Nanobody variants against a DUF4286 domain-containing protein

The starting design is a nanobody (VHH) that sits across the strands and neighbouring helical surface of a DUF4286 domain-containing protein from Bacteroidota. All structures and binding outcomes here are computed, not measured.

Target sequence: MILYNVTVNVESGVLEDWLNWMKSHHIPEIMSTGCFEEYKILRLINEDPEAQGQTFAVQYYAKSMGLVNDYLQNHAPAIAQKHIQRYMNRCVSFRTVLEEI

Starting nanobody: QVQLQESGGGLVQPGGSLRLSCAASGFTFRVLSMSWVRQAPGEGREWVSTIDVDFGQKYYADSVKGRFTIARDNVKNTLYLLMDSLKSDDTAVYYCARSTIGRRMRWYWGQGTQVTVSS

Computed backbone of the complex, before any changes:
């Protein structure tokens, strides 16, 4: 199982909107591609008290690296762009691809 | 200390082309994304384009798709914006930006370069 993991720091002023939009629109659209079997959204609990926003891990589980590559090549240009346009520089995203061992 | 410096702006006629550059120095943190954002007189910021560093994915605002190309040179630590088929609506100050992961995940911004599209 391959984990496509997106760590996102979300500015406090857009947090409620971001959570609502992620759950109601963005995550469902990503899951509808058929590239991922399941997802999790996790909040970083031990955040630095001086952090400017809140940090989340949005985790997408794929059966193979080929499916992650299919998402990135064929779906991400349109889907991920919607997140970028909506939140611009009020979110910082860090992406890692991990293998279950 | 981190620095981002844009260059390559100028005056160009409609239909013309420009290449913007953004030289970066002093970054000791891992860079996550690089972006171009523009601001026309009297308007808010408008996102133009983003490249993801690790996966190389490129994203464009609908207003510039097919006309602008974002590119990077890892050796020179430089971000580019190739702008073709320029229109008067593209007149703005163009800023480059980088998001990083270090003590905190944040954006760093350049000083801007003026692009003027006028006949």
């Amino acid at each position: 199982m391959i984990l496509y993991n997106v760590t996102v720091n979300v500015e406090s002023g857009v947090l409620e909107d971001w959570l609502n939009w992620m759950k109601s629109h963005h995550i469902p659209e990503i899951m509808s591609t058929g590239c991922f079997e399941e997802y999790k959204i996790l909040r970083l609990i031990n955040e630095d008290p001086e952090a400017q926003g809140q940090t989340f891990a949005v985790q997408y589980y794929a059966k193979s690296m080929g499916l992650v590559n299919d998402y990135l090549q064929n779906h991400a240009p349109a889907i991920a762009q919607k997140h970028i346009q909506r939140y611009m520089n009020r979110c910082v995203s860090f992406r890692t691809v991990l293998e279950e061992i | 200390q981190v620095q981002l410096q844009e260059s390559g702006g100028g005056l160009v006629q409609p239909g013309g082309s420009l290449r913007l550059s953004c030289a970066a120095s002093g970054f000791t943190f891992r860079v996550l994304s690089m972006s171009w954002v523009r601001q026309a007189p009297g308007e808010g910021r408008e996102w133009v384009s983003t490249i993801d560093v690790d996966f190389g994915q490129k994203y464009y605002a609908d207003s510039v798709k097919g006309r602008f190309t974002i590119a990077r040179d890892n050796v020179k630590n430089t971000l580019y914006l190739l702008m073709d088929s320029l229109k008067s609506d593209d007149t703005a100050v163009y800023y480059c930006a980088r998001s990083t992961i270090g003590r905190r995940m944040r954006w760093y911004w350049g000083q801007g370069t003026q692009v003027t599209v006028s006949s």

Numbering is sequential along each chain, not by an antibody scheme. The nanobody's CDR3 lies over the target's Val92 and Phe94, CDR2 meets target Arg95, and the nanobody's Trp47 and Tyr59 rest on the helix carrying target Gln81 and Ile84. Each variant is made from the best design so far, called the baseline.

What does I101R do in CDR3, where the isoleucine touches the target's Phe94? The variant scores above the starting design and becomes the baseline. Arginine keeps that contact, while the nanobody's Gln57 and Trp107 gain hydrogen bonds to target Arg95 and the Met88 backbone, respectively. A polar side chain may suit this position better than a purely hydrophobic one.

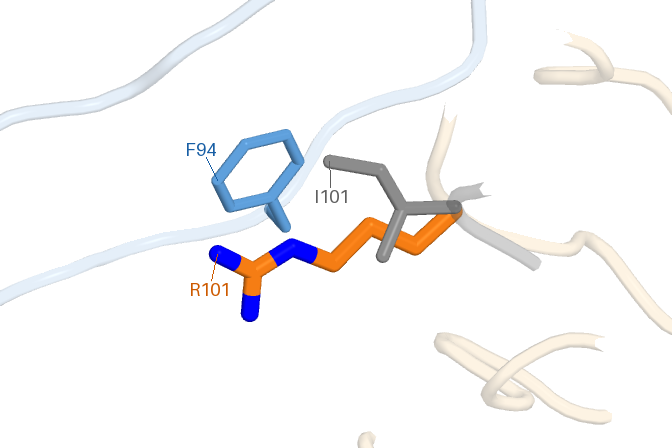
I101R beside target Phe94, with the old side chain gray, the new one orange and the target blue. In every panel, a dashed line is a polar contact in that particular model; a bond that most other predictions lack is treated as absent in the text.

How does Q57L+S99I+W107V fare? On the target, the glutamine contacts Leu72 and Arg95, the serine touches Val92, and the tryptophan hydrogen-bonds to the Met88 and Cys91 backbones. This scores far below the baseline. Leucine and isoleucine keep the Leu72 and Val92 contacts, but valine hardly reaches the target. Losing tryptophan's broad ring and hydrogen-bond donor is a likely cause, though it is not tested alone.

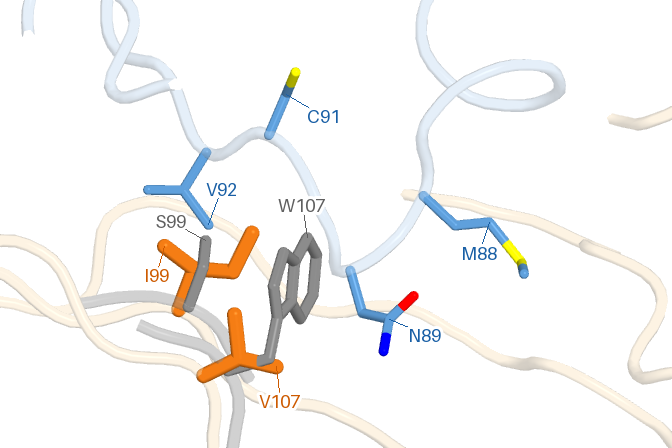
W107V and S99I near target Met88, Asn89, Cys91 and Val92.

What about L32I+Y59R, where the CDR1 leucine touches target Phe94 and the CDR2 tyrosine covers target Pro77, Ala80, Gln81 and Ile84? The pair scores below the baseline. Isoleucine keeps Phe94 and adds target Ser93, but arginine retains only Ile84 and sits near the target's Arg95. Lost helix packing and charge repulsion probably both cost something.

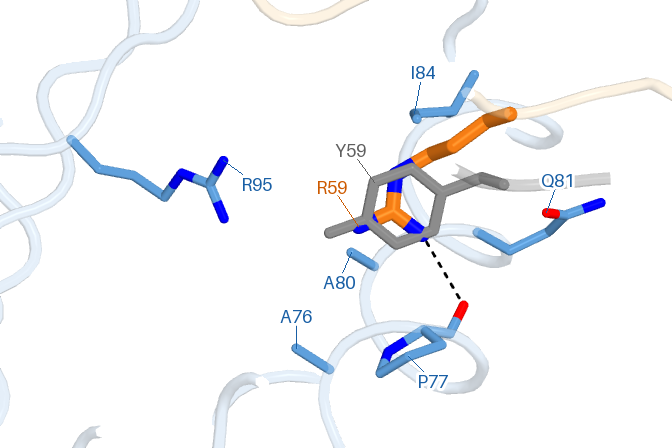
Y59R with target Pro77, Ala80, Gln81, Ile84 and Arg95.

What happens with Q57L+R106S? The CDR2 glutamine hydrogen-bonds to target Arg95 and the Leu72 backbone, while the CDR3 arginine only grazes target Val92. Scoring above the baseline, both mutations are carried forward. Leucine rests against Leu72 without those bonds, serine stays peripheral, and the nanobody's Trp107 gains contact with Val92. Pairing two leucines may compensate for the lost bonds, and Q57L now seems an unlikely cause of the earlier large drop.

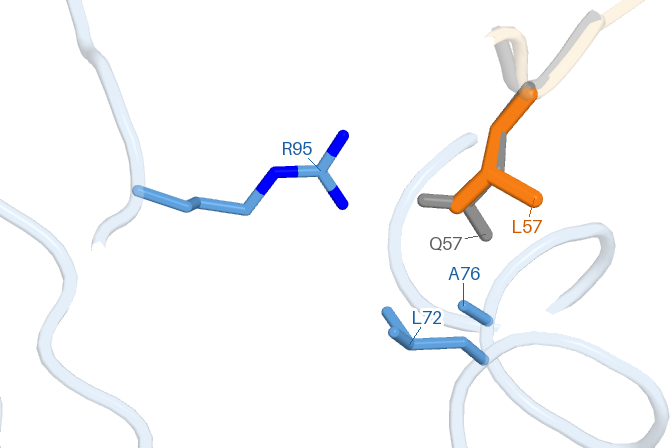
Q57L beside target Leu72, Ala76 and Arg95.

Where does S35K+R101L land, given that the CDR1 serine has no steady contact and the arginine lies against target Phe94? It scores far below the baseline. Lysine hydrogen-bonds to target Asn89 and leucine keeps Phe94, so the contacts do not explain the drop. Partly burying a charge, or making position 101 hydrophobic again, could contribute.

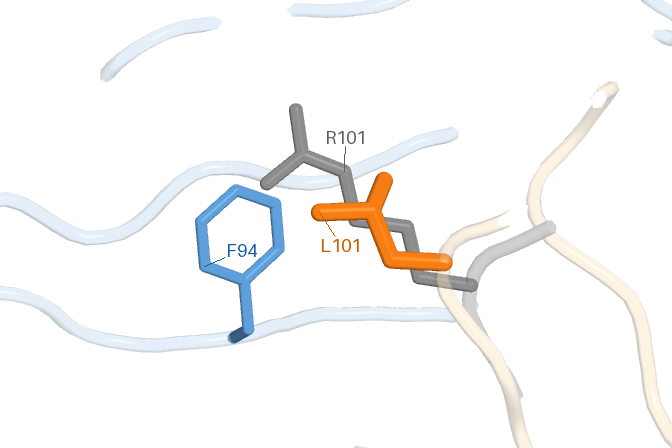
R101L beside target Phe94.

What follows from L32Y+L57V+M105I? The leucines touch target Phe94 and Leu72, respectively, and the CDR3 methionine spans target Asn9, Val92, Ser93 and Phe94. The variant scores far below the baseline. Tyrosine finds no steady partner, valine moves to target Pro77, and isoleucine shifts toward target Val10, Glu11 and Arg90. The nanobody's Trp107 also loses its bond to target Cys91, suggesting that the altered side-chain shapes unseat CDR3.

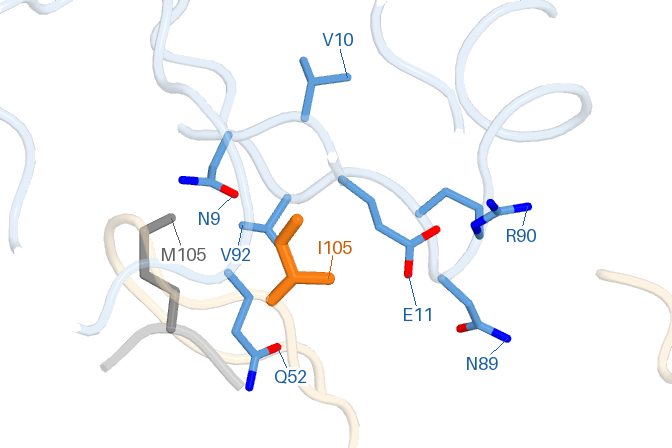
M105I near target Asn9, Val10, Glu11, Arg90 and Val92, with the old binder laid onto the new pose.

And L32Y+S35Y+R104N, where the leucine touches target Phe94, the serine lacks a steady partner and the arginine meets target Gln52? This one scores below the baseline. The nanobody's Tyr35 reaches target Met88, but its Tyr32 holds no contact and its Asn104 only brushes Gln52. Its Arg101 and Met105 also leave Phe94, so uncovering that ring is a plausible cause.

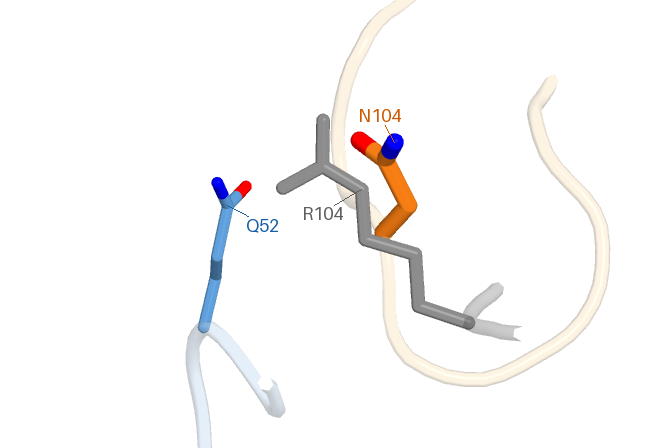
R104N beside target Gln52.

How does D54Y+W107N compare? The CDR2 aspartate skims target Arg95, while the tryptophan covers target Met88, Asn89 and Val92 and bonds to the Cys91 backbone. It scores far below the baseline, and the nanobody cannot be placed reliably. There are no new contacts to interpret, though asparagine is probably too small to replace the ring.

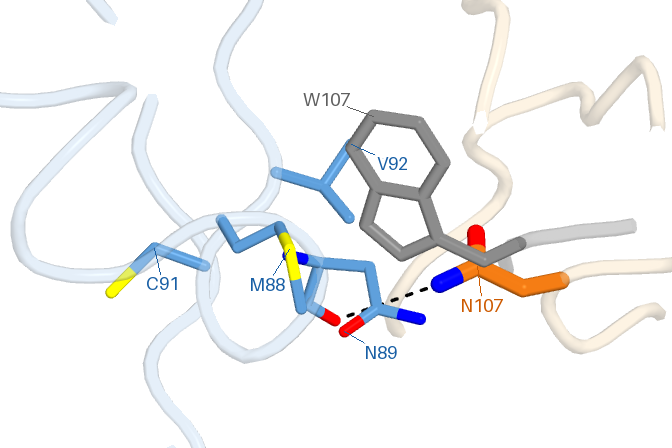
W107N with target Met88, Asn89, Cys91 and Val92.

What does S33D+M34D+R104Y bring, when neither CDR1 residue has a steady contact and the arginine touches target Gln52? It scores above the baseline and replaces it. The new Asp33 forms a salt bridge with target Arg95, Tyr104 lies against target Glu50, and Asp34 stays off the target. The nanobody's Asp54 also gains a bond to the Arg95 backbone. More negative charge around that arginine plausibly helps, but the mutations' effects cannot be separated.

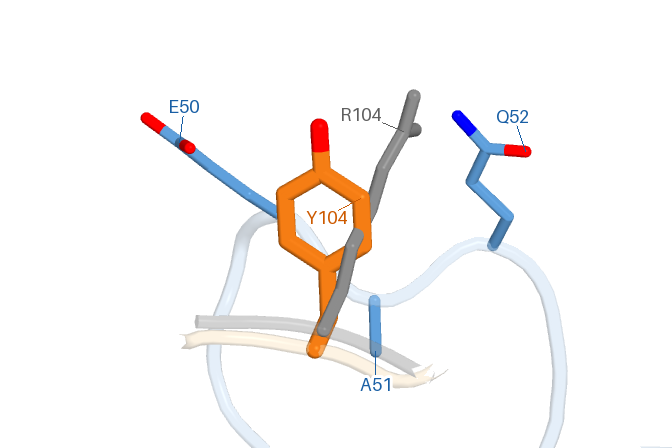
R104Y beside target Glu50, Ala51 and Gln52.

What comes of Y59M+R103Y+Y104R? The nanobody's Tyr59 covers the target helix, its Arg103 forms salt bridges with target Asp48 and Glu50, and its Tyr104 touches Glu50. Together the mutations score below the baseline. Methionine keeps the helix contacts and Arg104 meets target Gln52, but Tyr103 scarcely reaches Asp48. The lost salt bridges may be responsible, along with a lost bond from the nanobody's Tyr60 backbone to target Gln81.

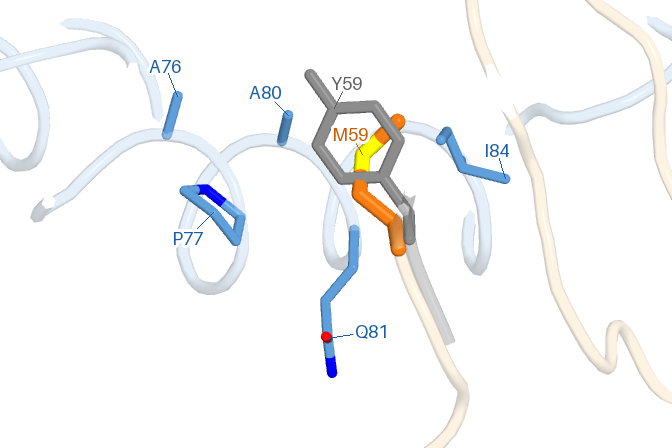
Y59M against target Pro77, Ala80, Gln81 and Ile84.

What is the effect of R101S, which shortens the side chain lying on target Phe94? It scores about level with the baseline, so arginine stays. Serine hardly reaches the ring, suggesting that this contact is dispensable here and that polarity may matter more than length.

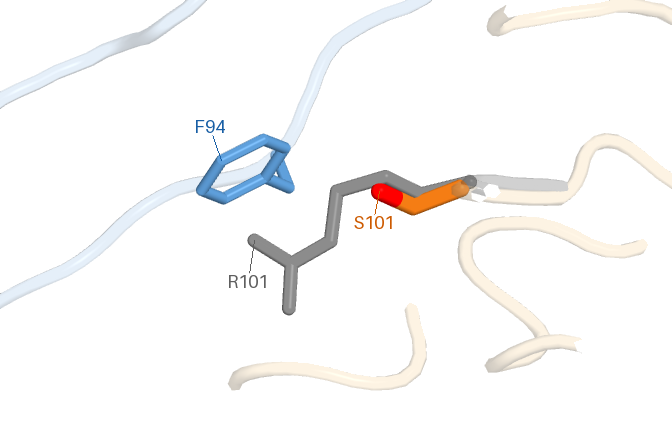
R101S beside target Phe94.

How about L32F+D33W, where the leucine touches target Phe94 and the aspartate pairs with target Arg95? The variant scores below the baseline. Phenylalanine keeps Phe94, and tryptophan lies against Arg95 and hydrogen-bonds to target Ser93. These gains apparently do not repay the lost salt bridge and the loss of nanobody Asp54's bond to the Arg95 backbone.

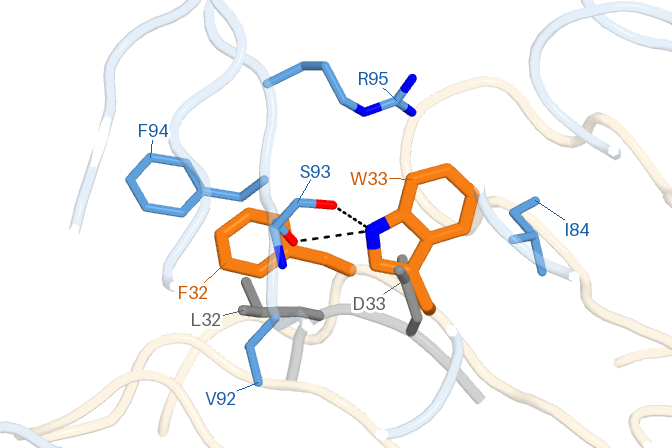
D33W and L32F near target Ser93, Phe94 and Arg95.

Where does D54K+W107Y stand? The aspartate holds target Arg95 by a salt bridge and a backbone hydrogen bond, and the tryptophan bonds to the target's Met88 and Cys91 backbones. It scores below the baseline. Lysine makes little contact, and tyrosine keeps target Asn89 and Val92 but neither backbone bond. Reversing the charge beside Arg95 and removing the indole donor are both likely costs.

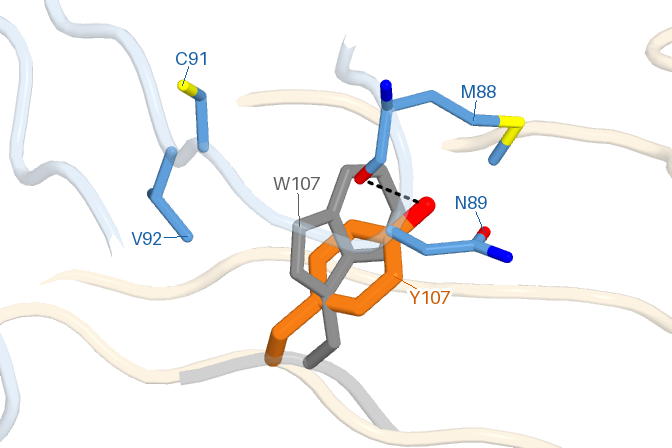
W107Y with target Met88, Asn89, Cys91 and Val92.

What happens with D33N+Y59K+S106I, where the aspartate pairs with target Arg95, the tyrosine covers the helix and the serine grazes target Val92? The combination scores far below the baseline and yields no dependable binding arrangement. Any reason is tentative, but it removes an acid and adds a base near Arg95, echoing D33W and Y59R.

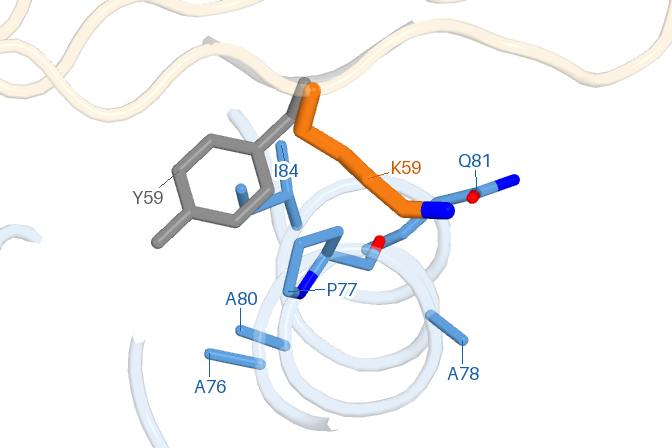
Y59K near target Pro77, Ala80, Gln81 and Ile84, with the variant laid onto the baseline's pose.

How does T100V+Y104R+S106R fare in CDR3? The threonine and serine just brush target Val92, and the tyrosine rests on target Glu50. It scores about the same as the baseline and is not kept. Positions 100 and 106 remain peripheral. The nanobody's Arg104 gains a salt bridge to Glu50 while its Arg103 loses one to target Asp48, changes that may cancel.

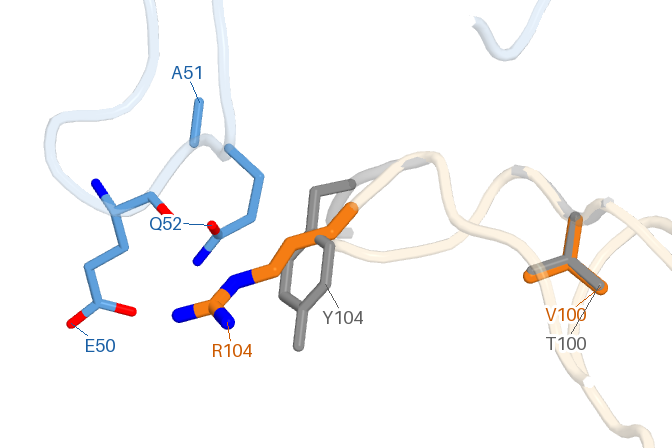
Y104R and T100V with target Glu50, Ala51 and Gln52.

What does S35M+S106R do, when these serines only skim target Met88 and Val92, respectively? It scores above the baseline and is kept. Methionine reaches target Asn89, while arginine stays peripheral. The nanobody's Trp47 gains contact with Met88 as its Trp107 gives that up. A flexible, uncharged side chain at 35 may fill space more comfortably than lysine or tyrosine, though none was tried alone.

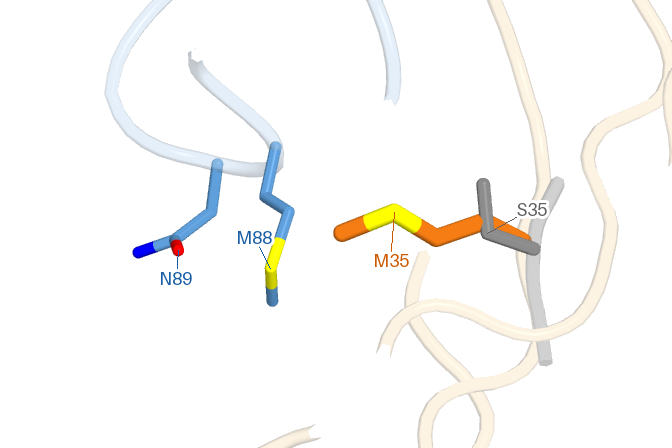
S35M beside target Met88 and Asn89.

This last variant is the best overall and scores far above the start, with a confidently predicted interface. It carries S33D+M34D+S35M+Q57L+I101R+R104Y, with position 106 back at its original arginine.

Final nanobody: QVQLQESGGGLVQPGGSLRLSCAASGFTFRVLDDMWVRQAPGEGREWVSTIDVDFGLKYYADSVKGRFTIARDNVKNTLYLLMDSLKSDDTAVYYCARSTRGRYMRWYWGQGTQVTVSS

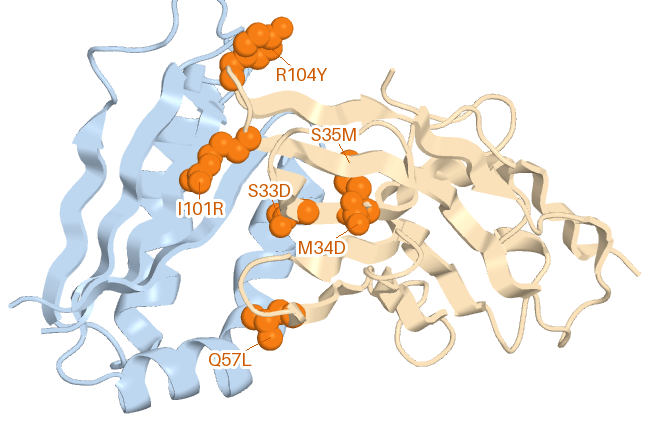
The final complex, with the target pale blue, the nanobody pale orange and side chains that differ from the start as orange spheres.

What does this target want from a binder? The predictions favor acidic side chains at nanobody positions 33, 52 and 54 around target Arg95, and arginine at 103 facing the target's acidic loop. They favor Leu32 and Met105 over target Phe94, and Trp107 for both packing and a bond to the target's Cys91 backbone. Along the helical surface, the nanobody's Trp47, Phe55, Leu57 and Tyr59 supply aromatic and hydrophobic cover, while its Met35 fits beside target Asn89.

Nanobody position 101 appears to prefer a polar residue, and 104 and 106 tolerate some variety. Although most mutations were tried in combination, the predictions argue against positive charge at 35, 54 or 59, aromatic rings at 32, removing the acid at 33, and replacing Met105 or Trp107.